# Substitutions in a minibinder against a Pelagibius polymer-forming cytoskeletal protein

The target is a polymer-forming cytoskeletal protein from Pelagibius.

Target sequence: MAKTFQPRRPVSAVDTALGVRPGAGVLGLAKSEPASQAAEARPEGTLIVGKGIFVKGEIESCLTLVVEGRVEASLAADDLKVRKDGVFGGNAVVETASIAGEFEGDLTVRGLLTIEAGGRVKGTIRYSEIVIQSGGQIRGDVGLIPALVADEDVA

Starting binder: GLSPAIKALEVDPDERLLRIIFPDGSVIKVWPSPKTNLSLQARVGDLQATIRIRYKAEEGILEVEIKDGDDEKKPWEIFRFLVKKPQ

Modelled complex:
Amino acid sequence: MAKTFQPRRPVSAVDTALGVRPGAGVLGLAKSEPASQAAEARPEGTLIVGKGIFVKGEIESCLTLVVEGRVEASLAADDLKVRKDGVFGGNAVVETASIAGEFEGDLTVRGLLTIEAGGRVKGTIRYSEIVIQSGGQIRGDVGLIPALVADEDVA
Amino acid sequence: GLSPAIKALEVDPDERLLRIIFPDGSVIKVWPSPKTNLSLQARVGDLQATIRIRYKAEEGILEVEIKDGDDEKKPWEIFRFLVKKPQ
């Protein structure tokens, strides 16, 4: 009945913790939801830094980082999403990025960089593909990742 | 225990979701993967904690370590939660 509270500060516990749910079943939700094989966008490996929080550090073992607050970090991830009020500063190496808030620093996007409406990106920026929506801004030392330029120039 | 900067840790073992709840209601959400090994300094207002998150997928154990502030002299408190394994 009650995951009512962490009774105390356990020193080191494998005990059932606050927030444990009974749901022993698989929560793929595919059968209740339309697309079982398609599965939701990969929540696994996602870190969301909520509004009002300032996080510093190195984030190297993350699939998706979603920034709604403020992050100053060295980031290695598959995907970076900076939401409208979010701010990311530092260095990021990612496969994809979507910036609706602010990014400042070094950004390397091995695939698609999307700068959404209102997004502001500044610094040393490298990408394979870029989409800038109306009202998006990018400034600084901007260009393609160097390894991507060869094939189309072969005459 | 929990740092004064952290109001609660909530875990949904079926979703493999960790919520780190701060006193002002703000939240860090983590869906760990087998690769997850995070060390974060988180600050809300004047309160700060250092948080490490590791997921031992073969054991189905989500490990969260919390230290008050960033003072290296302060001890780490370690919390382990049983969660759904990958696949």

All structures and effects on binding described here are computed predictions, not laboratory measurements.

## Binder strand 4 and the loops

The first mutant combines E15K and Q41P. Binder E15 has no steady target contact, while Q41 lies against target K56 and shares a backbone hydrogen bond with it. The predicted outcome is a loss of affinity, so the starting binder remains the working design. P41 keeps both interactions and K15 gains none, although the pose shifts. Proline may strain strand 4, but the contacts do not explain the loss.

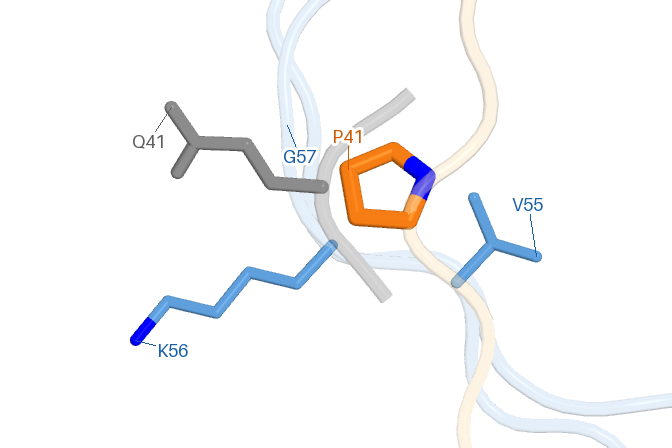
Q41P beside target V55, K56 and G57, with the old side chain gray, the new one orange and target residues blue. Dashes in these pictures mark polar contacts in a single prediction; the discussion ignores those that don't recur across predictions.

R16K alters a salt bridge partner of target E44, and A42G trims a residue that grazes target I53, F54 and V55. Severe impairment of binding is predicted. No reliable pose emerges; glycine may loosen strand 4, though its effect is not isolated.

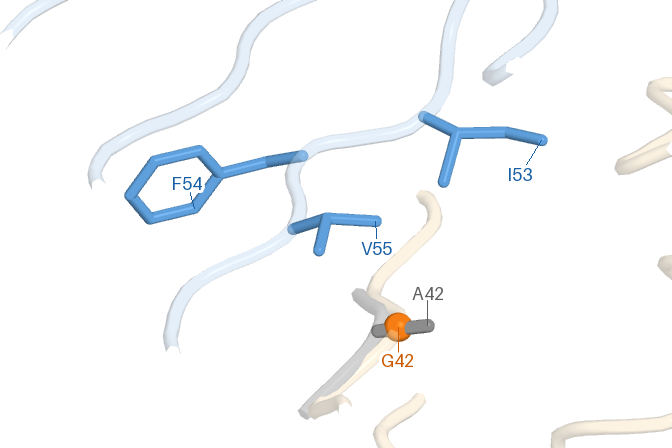
A42G laid onto the earlier pose, near target I53, F54 and V55.

D12Y and P34Y replace a binder aspartate with no steady contact and a loop proline that brushes target E44. This mutant is expected to bind more loosely. Y12 meets the target's own P34 in a shifted pose, while Y34 still only brushes E44. Losing the binder's proline may relax a useful loop shape.

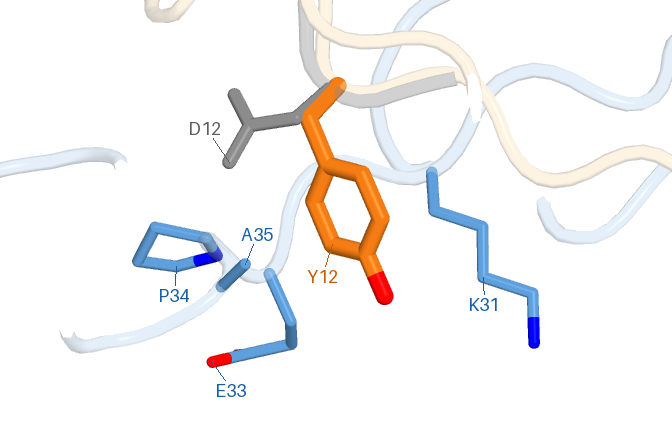
D12Y near target K31, E33, P34 and A35, with the old binder laid onto the new pose.

R16N, S39A and I61K change, respectively, the salt bridge to target E44, a light contact with target G57 and E58, and a position without steady contact. Predicted affinity is essentially unchanged, and the substitutions are not kept. The salt bridge disappears, but A39 forms a backbone hydrogen bond with target E58, and binder N37 bonds to target E60 and S61. These gains may offset the loss.

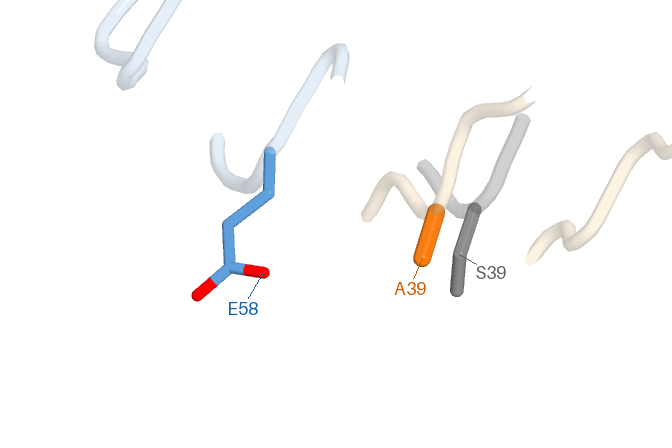
S39A beside target E58.

The next mutant carries P34T, L38V and K84Q. Binder P34 grazes target E44, L38 grazes target L47, I59 and S61, and K84 has no steady partner. The prediction is impaired binding. V38 packs against target I59 and Q84 brushes target R42, while T34 loses contact. The missing proline or the shorter side chain at 38 could be responsible.

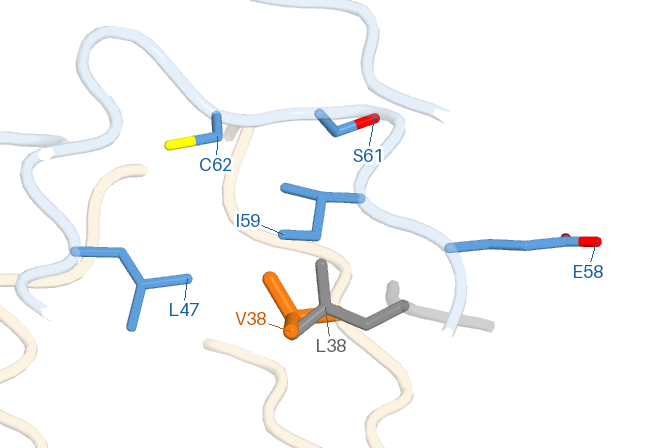
L38V among target L47, E58, I59, S61 and C62.

L38Q changes the same leucine, alongside L2R at a residue that skims target R9. In the model, this mutant binds far more loosely. R2 has no steady contact, and Q38 lightly touches target L47, S61 and C62. A polar amide may suit this partly hydrophobic patch poorly, and R2 could be repelled by target R9.

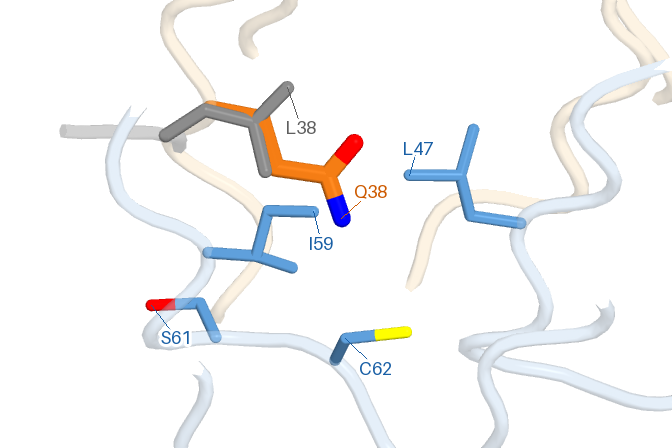
L38Q near target L47, I59, S61 and C62.

## Binder strands 1 to 3 and their surroundings

E15D, V30K and W31L come together. Binder E15 has no steady contact and V30 grazes target T46 and L47, whereas W31 packs against target T46 and I48 and makes backbone hydrogen bonds with G45 and T46. The predicted outcome is a large loss of affinity. L31 keeps those bonds but packs against target P43 instead; K30 bonds to the backbone of target G45 and rests on L47. Losing the broad indole ring and placing a charge beside a leucine are both plausible costs.

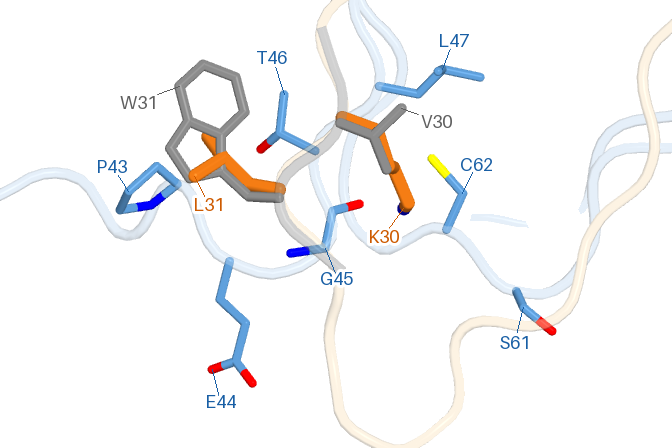
W31L and V30K near target P43 to L47, S61 and C62, with the old binder laid onto the new pose.

V11I enlarges a residue with no steady contact, and F22L replaces a ring that packs against target I53. Binding is predicted to be badly impaired. The complex has no dependable pose, perhaps because leucine cannot fill the ring's space beside I53.

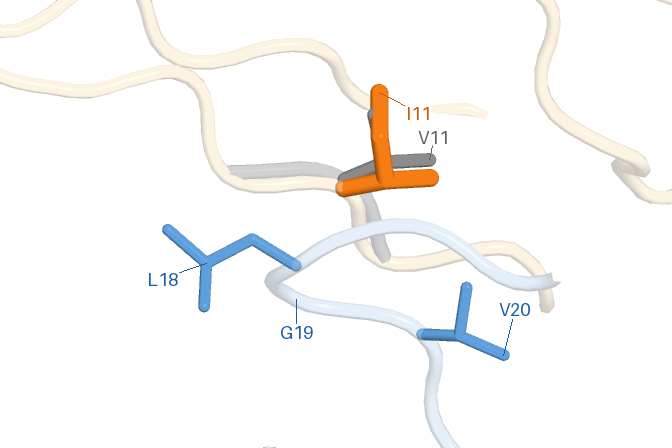
V11I laid onto the earlier pose, near target L18, G19 and V20.

Of the residues changed by E10I, K35Y and R80Q, only binder K35 has a steady contact, a backbone hydrogen bond involving target S61. Much looser binding is expected. The mutant settles into no credible pose, so contacts cannot identify the cause.

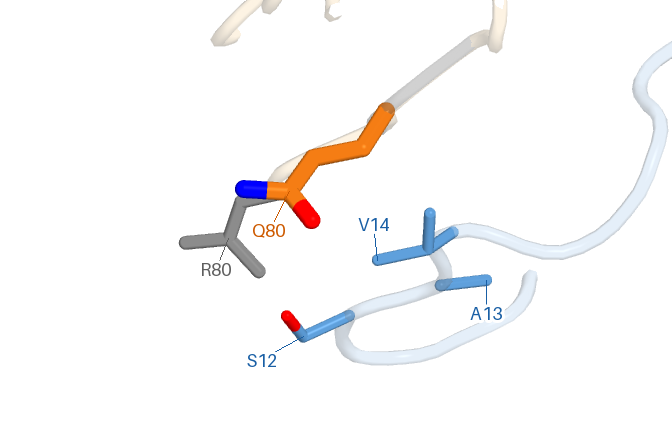
R80Q laid onto the earlier pose, near target S12, A13 and V14.

## The surfaces facing target K56, L47 and I53

Q41E returns to the residue that packs and pairs with target K56, while L47Y changes a binder position with no steady contact. The predicted outcome is a gain of affinity, and this mutant becomes the working design. E41 keeps both interactions in a shifted pose, and Y47 makes no steady contact. Glutamate may complement the lysine's positive charge, although no salt bridge appears and neither substitution is tested alone.

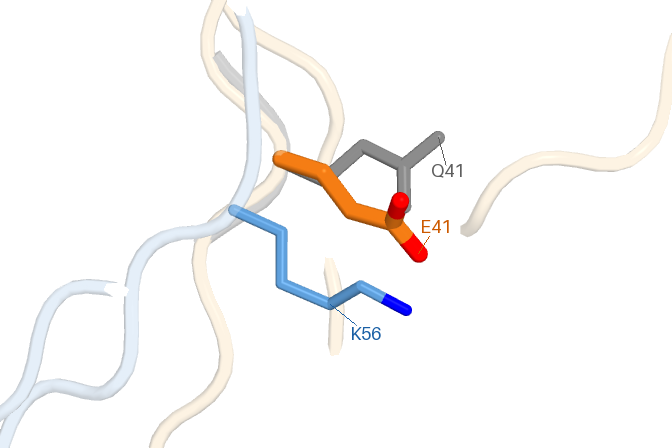
Q41E beside target K56, with the old binder laid onto the new pose.

D14N, V30F and K84P follow. Binder D14 skims target R9, V30 lightly touches target T46 and L47, and K84 has no steady partner. The model indicates improved binding, so all three join the working design. F30 now packs against T46 and L47, while N14 and P84 make no steady contact. Fuller hydrophobic packing is a likely contributor, and the gain comes despite the loss of the salt bridge between binder R16 and target E44.

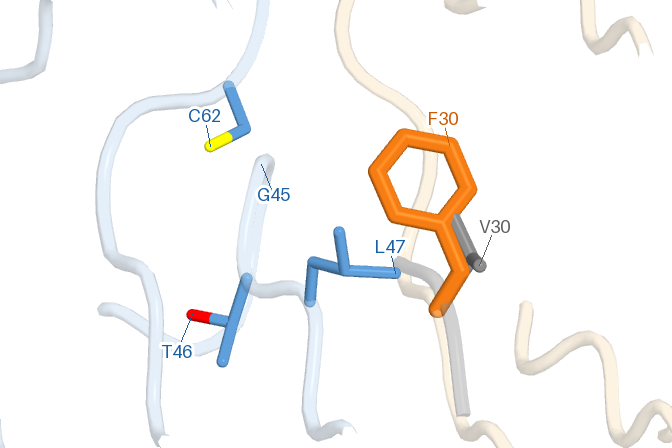
V30F near target G45, T46, L47 and C62, with the old binder laid onto the new pose.

V44A shortens a side chain that packs against target I53, and W76Y changes a loop residue with no steady contact. This mutant is expected to bind much like the working design, which stays in place. A44 only grazes target G52 and I53, suggesting that the valine's extra bulk matters little.

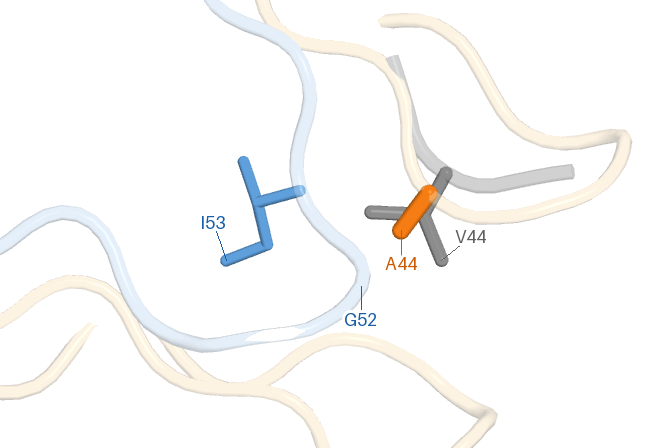
V44A beside target G52 and I53.

V44A recurs with V27E and K56D. Besides the V44 contact with target I53, binder V27 makes a backbone hydrogen bond with target G50; the binder's K56 has no steady contact. Predicted affinity again holds level, and nothing is carried forward. A44 grazes the target as before, and E27 keeps the bond, probably because it requires only main-chain atoms.

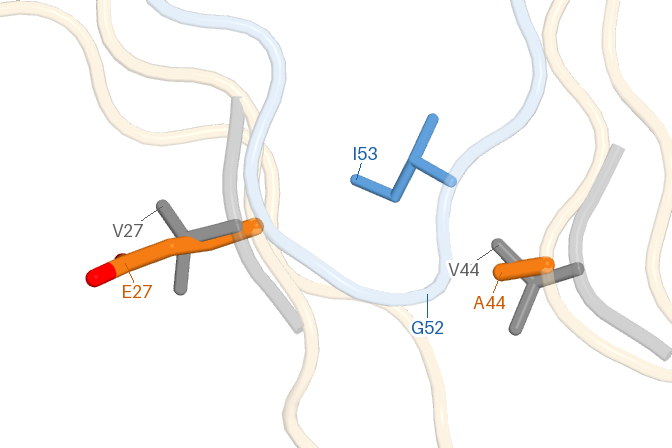
V27E and V44A near target G52 and I53.

## The contacts around target I53, F54 and T46

F22K, P34L and R43V alter the ring against target I53, the proline near target E44, and an arginine that packs and pairs backbones with target F54. The prediction is severe impairment. No reliable pose is found. A charged lysine beside hydrophobic I53 is a plausible cause, though the other substitutions may contribute.

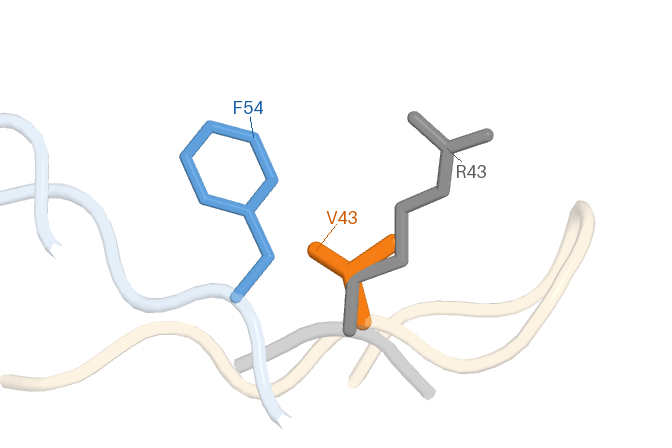
R43V laid onto the earlier pose, beside target F54.

V27E, at the backbone link to target G50, is next combined with A57P and W76Y, both at loop positions lacking steady contacts. The mutant is modelled to bind about as tightly as the working design and is not adopted. E27 again preserves the bond, and neither loop residue gains a partner.

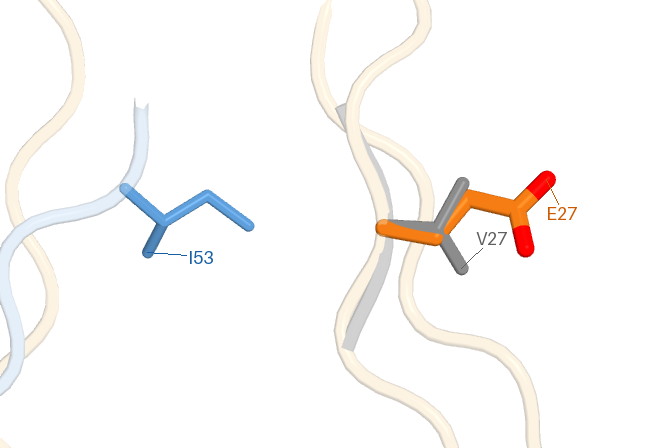
V27E near target I53, with the old binder laid onto the new pose.

F22Y, F30L and R43K change residues that pack against target I53, T46 and L47, and F54, respectively. The predicted outcome is a large loss of affinity. Y22 and K43 keep their contacts, L30 retains only L47, and binder S26 gains a hydrogen bond to the backbone of target K51. These small changes hardly explain the loss, but the tyrosine hydroxyl may fit poorly, since every mutant lacking F22 fares badly.

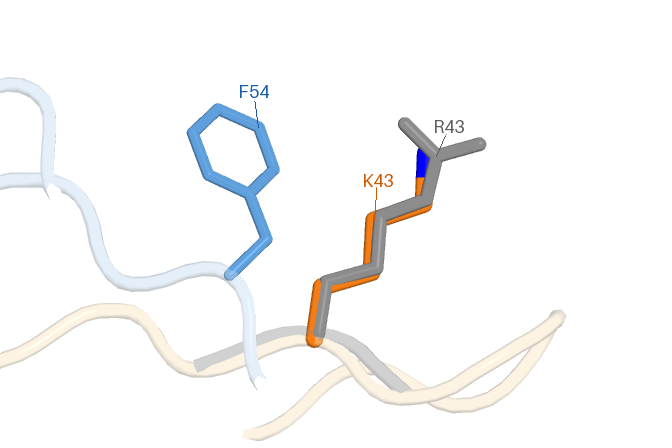
R43K beside target F54, with the old binder laid onto the new pose.

F30E, W31T and L38Q are tested together. Binder F30 covers target T46 and L47; W31 now packs against target P43, E44, T46 and I48; and L38 rests on target S61. Heavily impaired binding is predicted. E30 packs only against L47, T31 only against E44, and Q38 merely grazes target I59 to S61. The backbone bonds at 31 survive and the R16 salt bridge returns, but these apparently cannot replace the lost nonpolar surface.

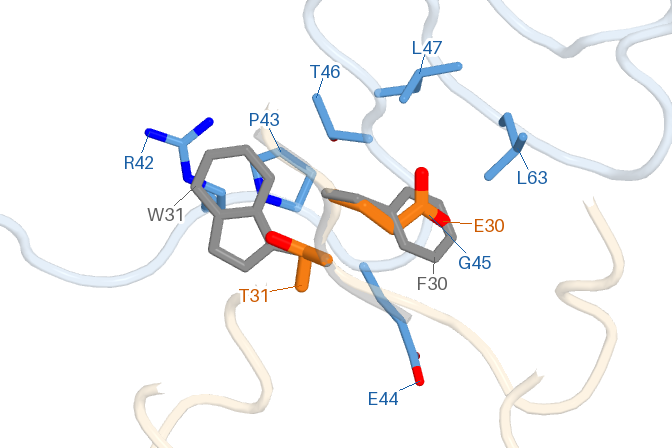
W31T and F30E near target R42 to L47 and L63, with the old binder laid onto the new pose.

F30L, at the contact with target T46 and L47, is paired with R43D, at the contact with target F54. This mutant is expected to bind about as well as the working design and is not kept. L30 packs against L47 alone, and D43 preserves both the packing and the backbone bond. Leucine thus seems adequate at 30 and position 43 tolerates charge reversal, which points toward F22Y as the main cost in the earlier F30L mutant.

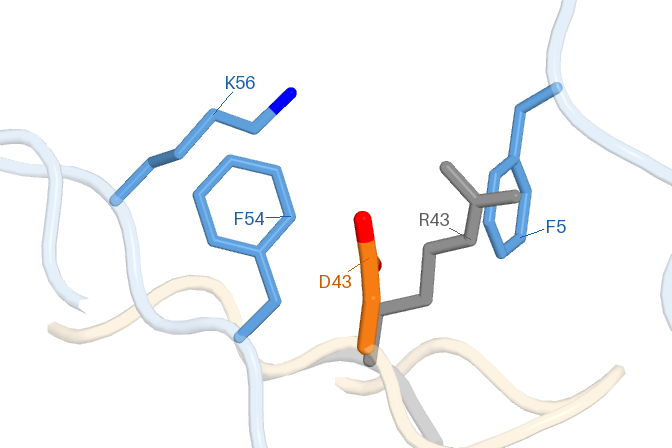
R43D near target F5, F54 and K56, with the old binder laid onto the new pose.

## The complex as a whole

The best design carries D14N, V30F, Q41E, L47Y and K84P. Its interface is modelled with confidence, and it is predicted to bind far better than the starting binder.

Final binder: GLSPAIKALEVDPNERLLRIIFPDGSVIKFWPSPKTNLSLEARVGDYQATIRIRYKAEEGILEVEIKDGDDEKKPWEIFRFLVPKPQ

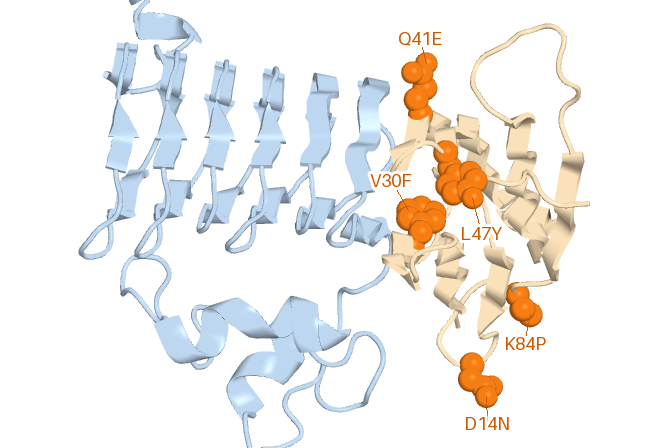
The final complex, with the target pale blue, the binder pale orange and side chains that differ from the start as orange spheres.

The predictions favor a binder that pairs backbones with two target stretches: positions 27, 29 and 31 with target G50, I48 and G45–T46, and positions 41 and 43 with target K56 and F54. Side chains at 27 and 43 can vary, while 41 does well as glutamate, facing the lysine.

Nonpolar packing appears to complete the interface. Binder F22 and I28 cover target I53, helped by V44, which can shrink to alanine. L40 meets target L47, V55 and I59, although neither it nor I28 is varied here. The predictions favor phenylalanine at 22, phenylalanine or leucine at 30, tryptophan at 31, proline at 34 and leucine at 38; the salt bridge to target E44 seems dispensable.

They disfavor replacing F22, placing a charge at 30, shrinking W31, making 38 polar, and putting proline or glycine into strand 4. Because every mutant combines substitutions, each preference remains an inference.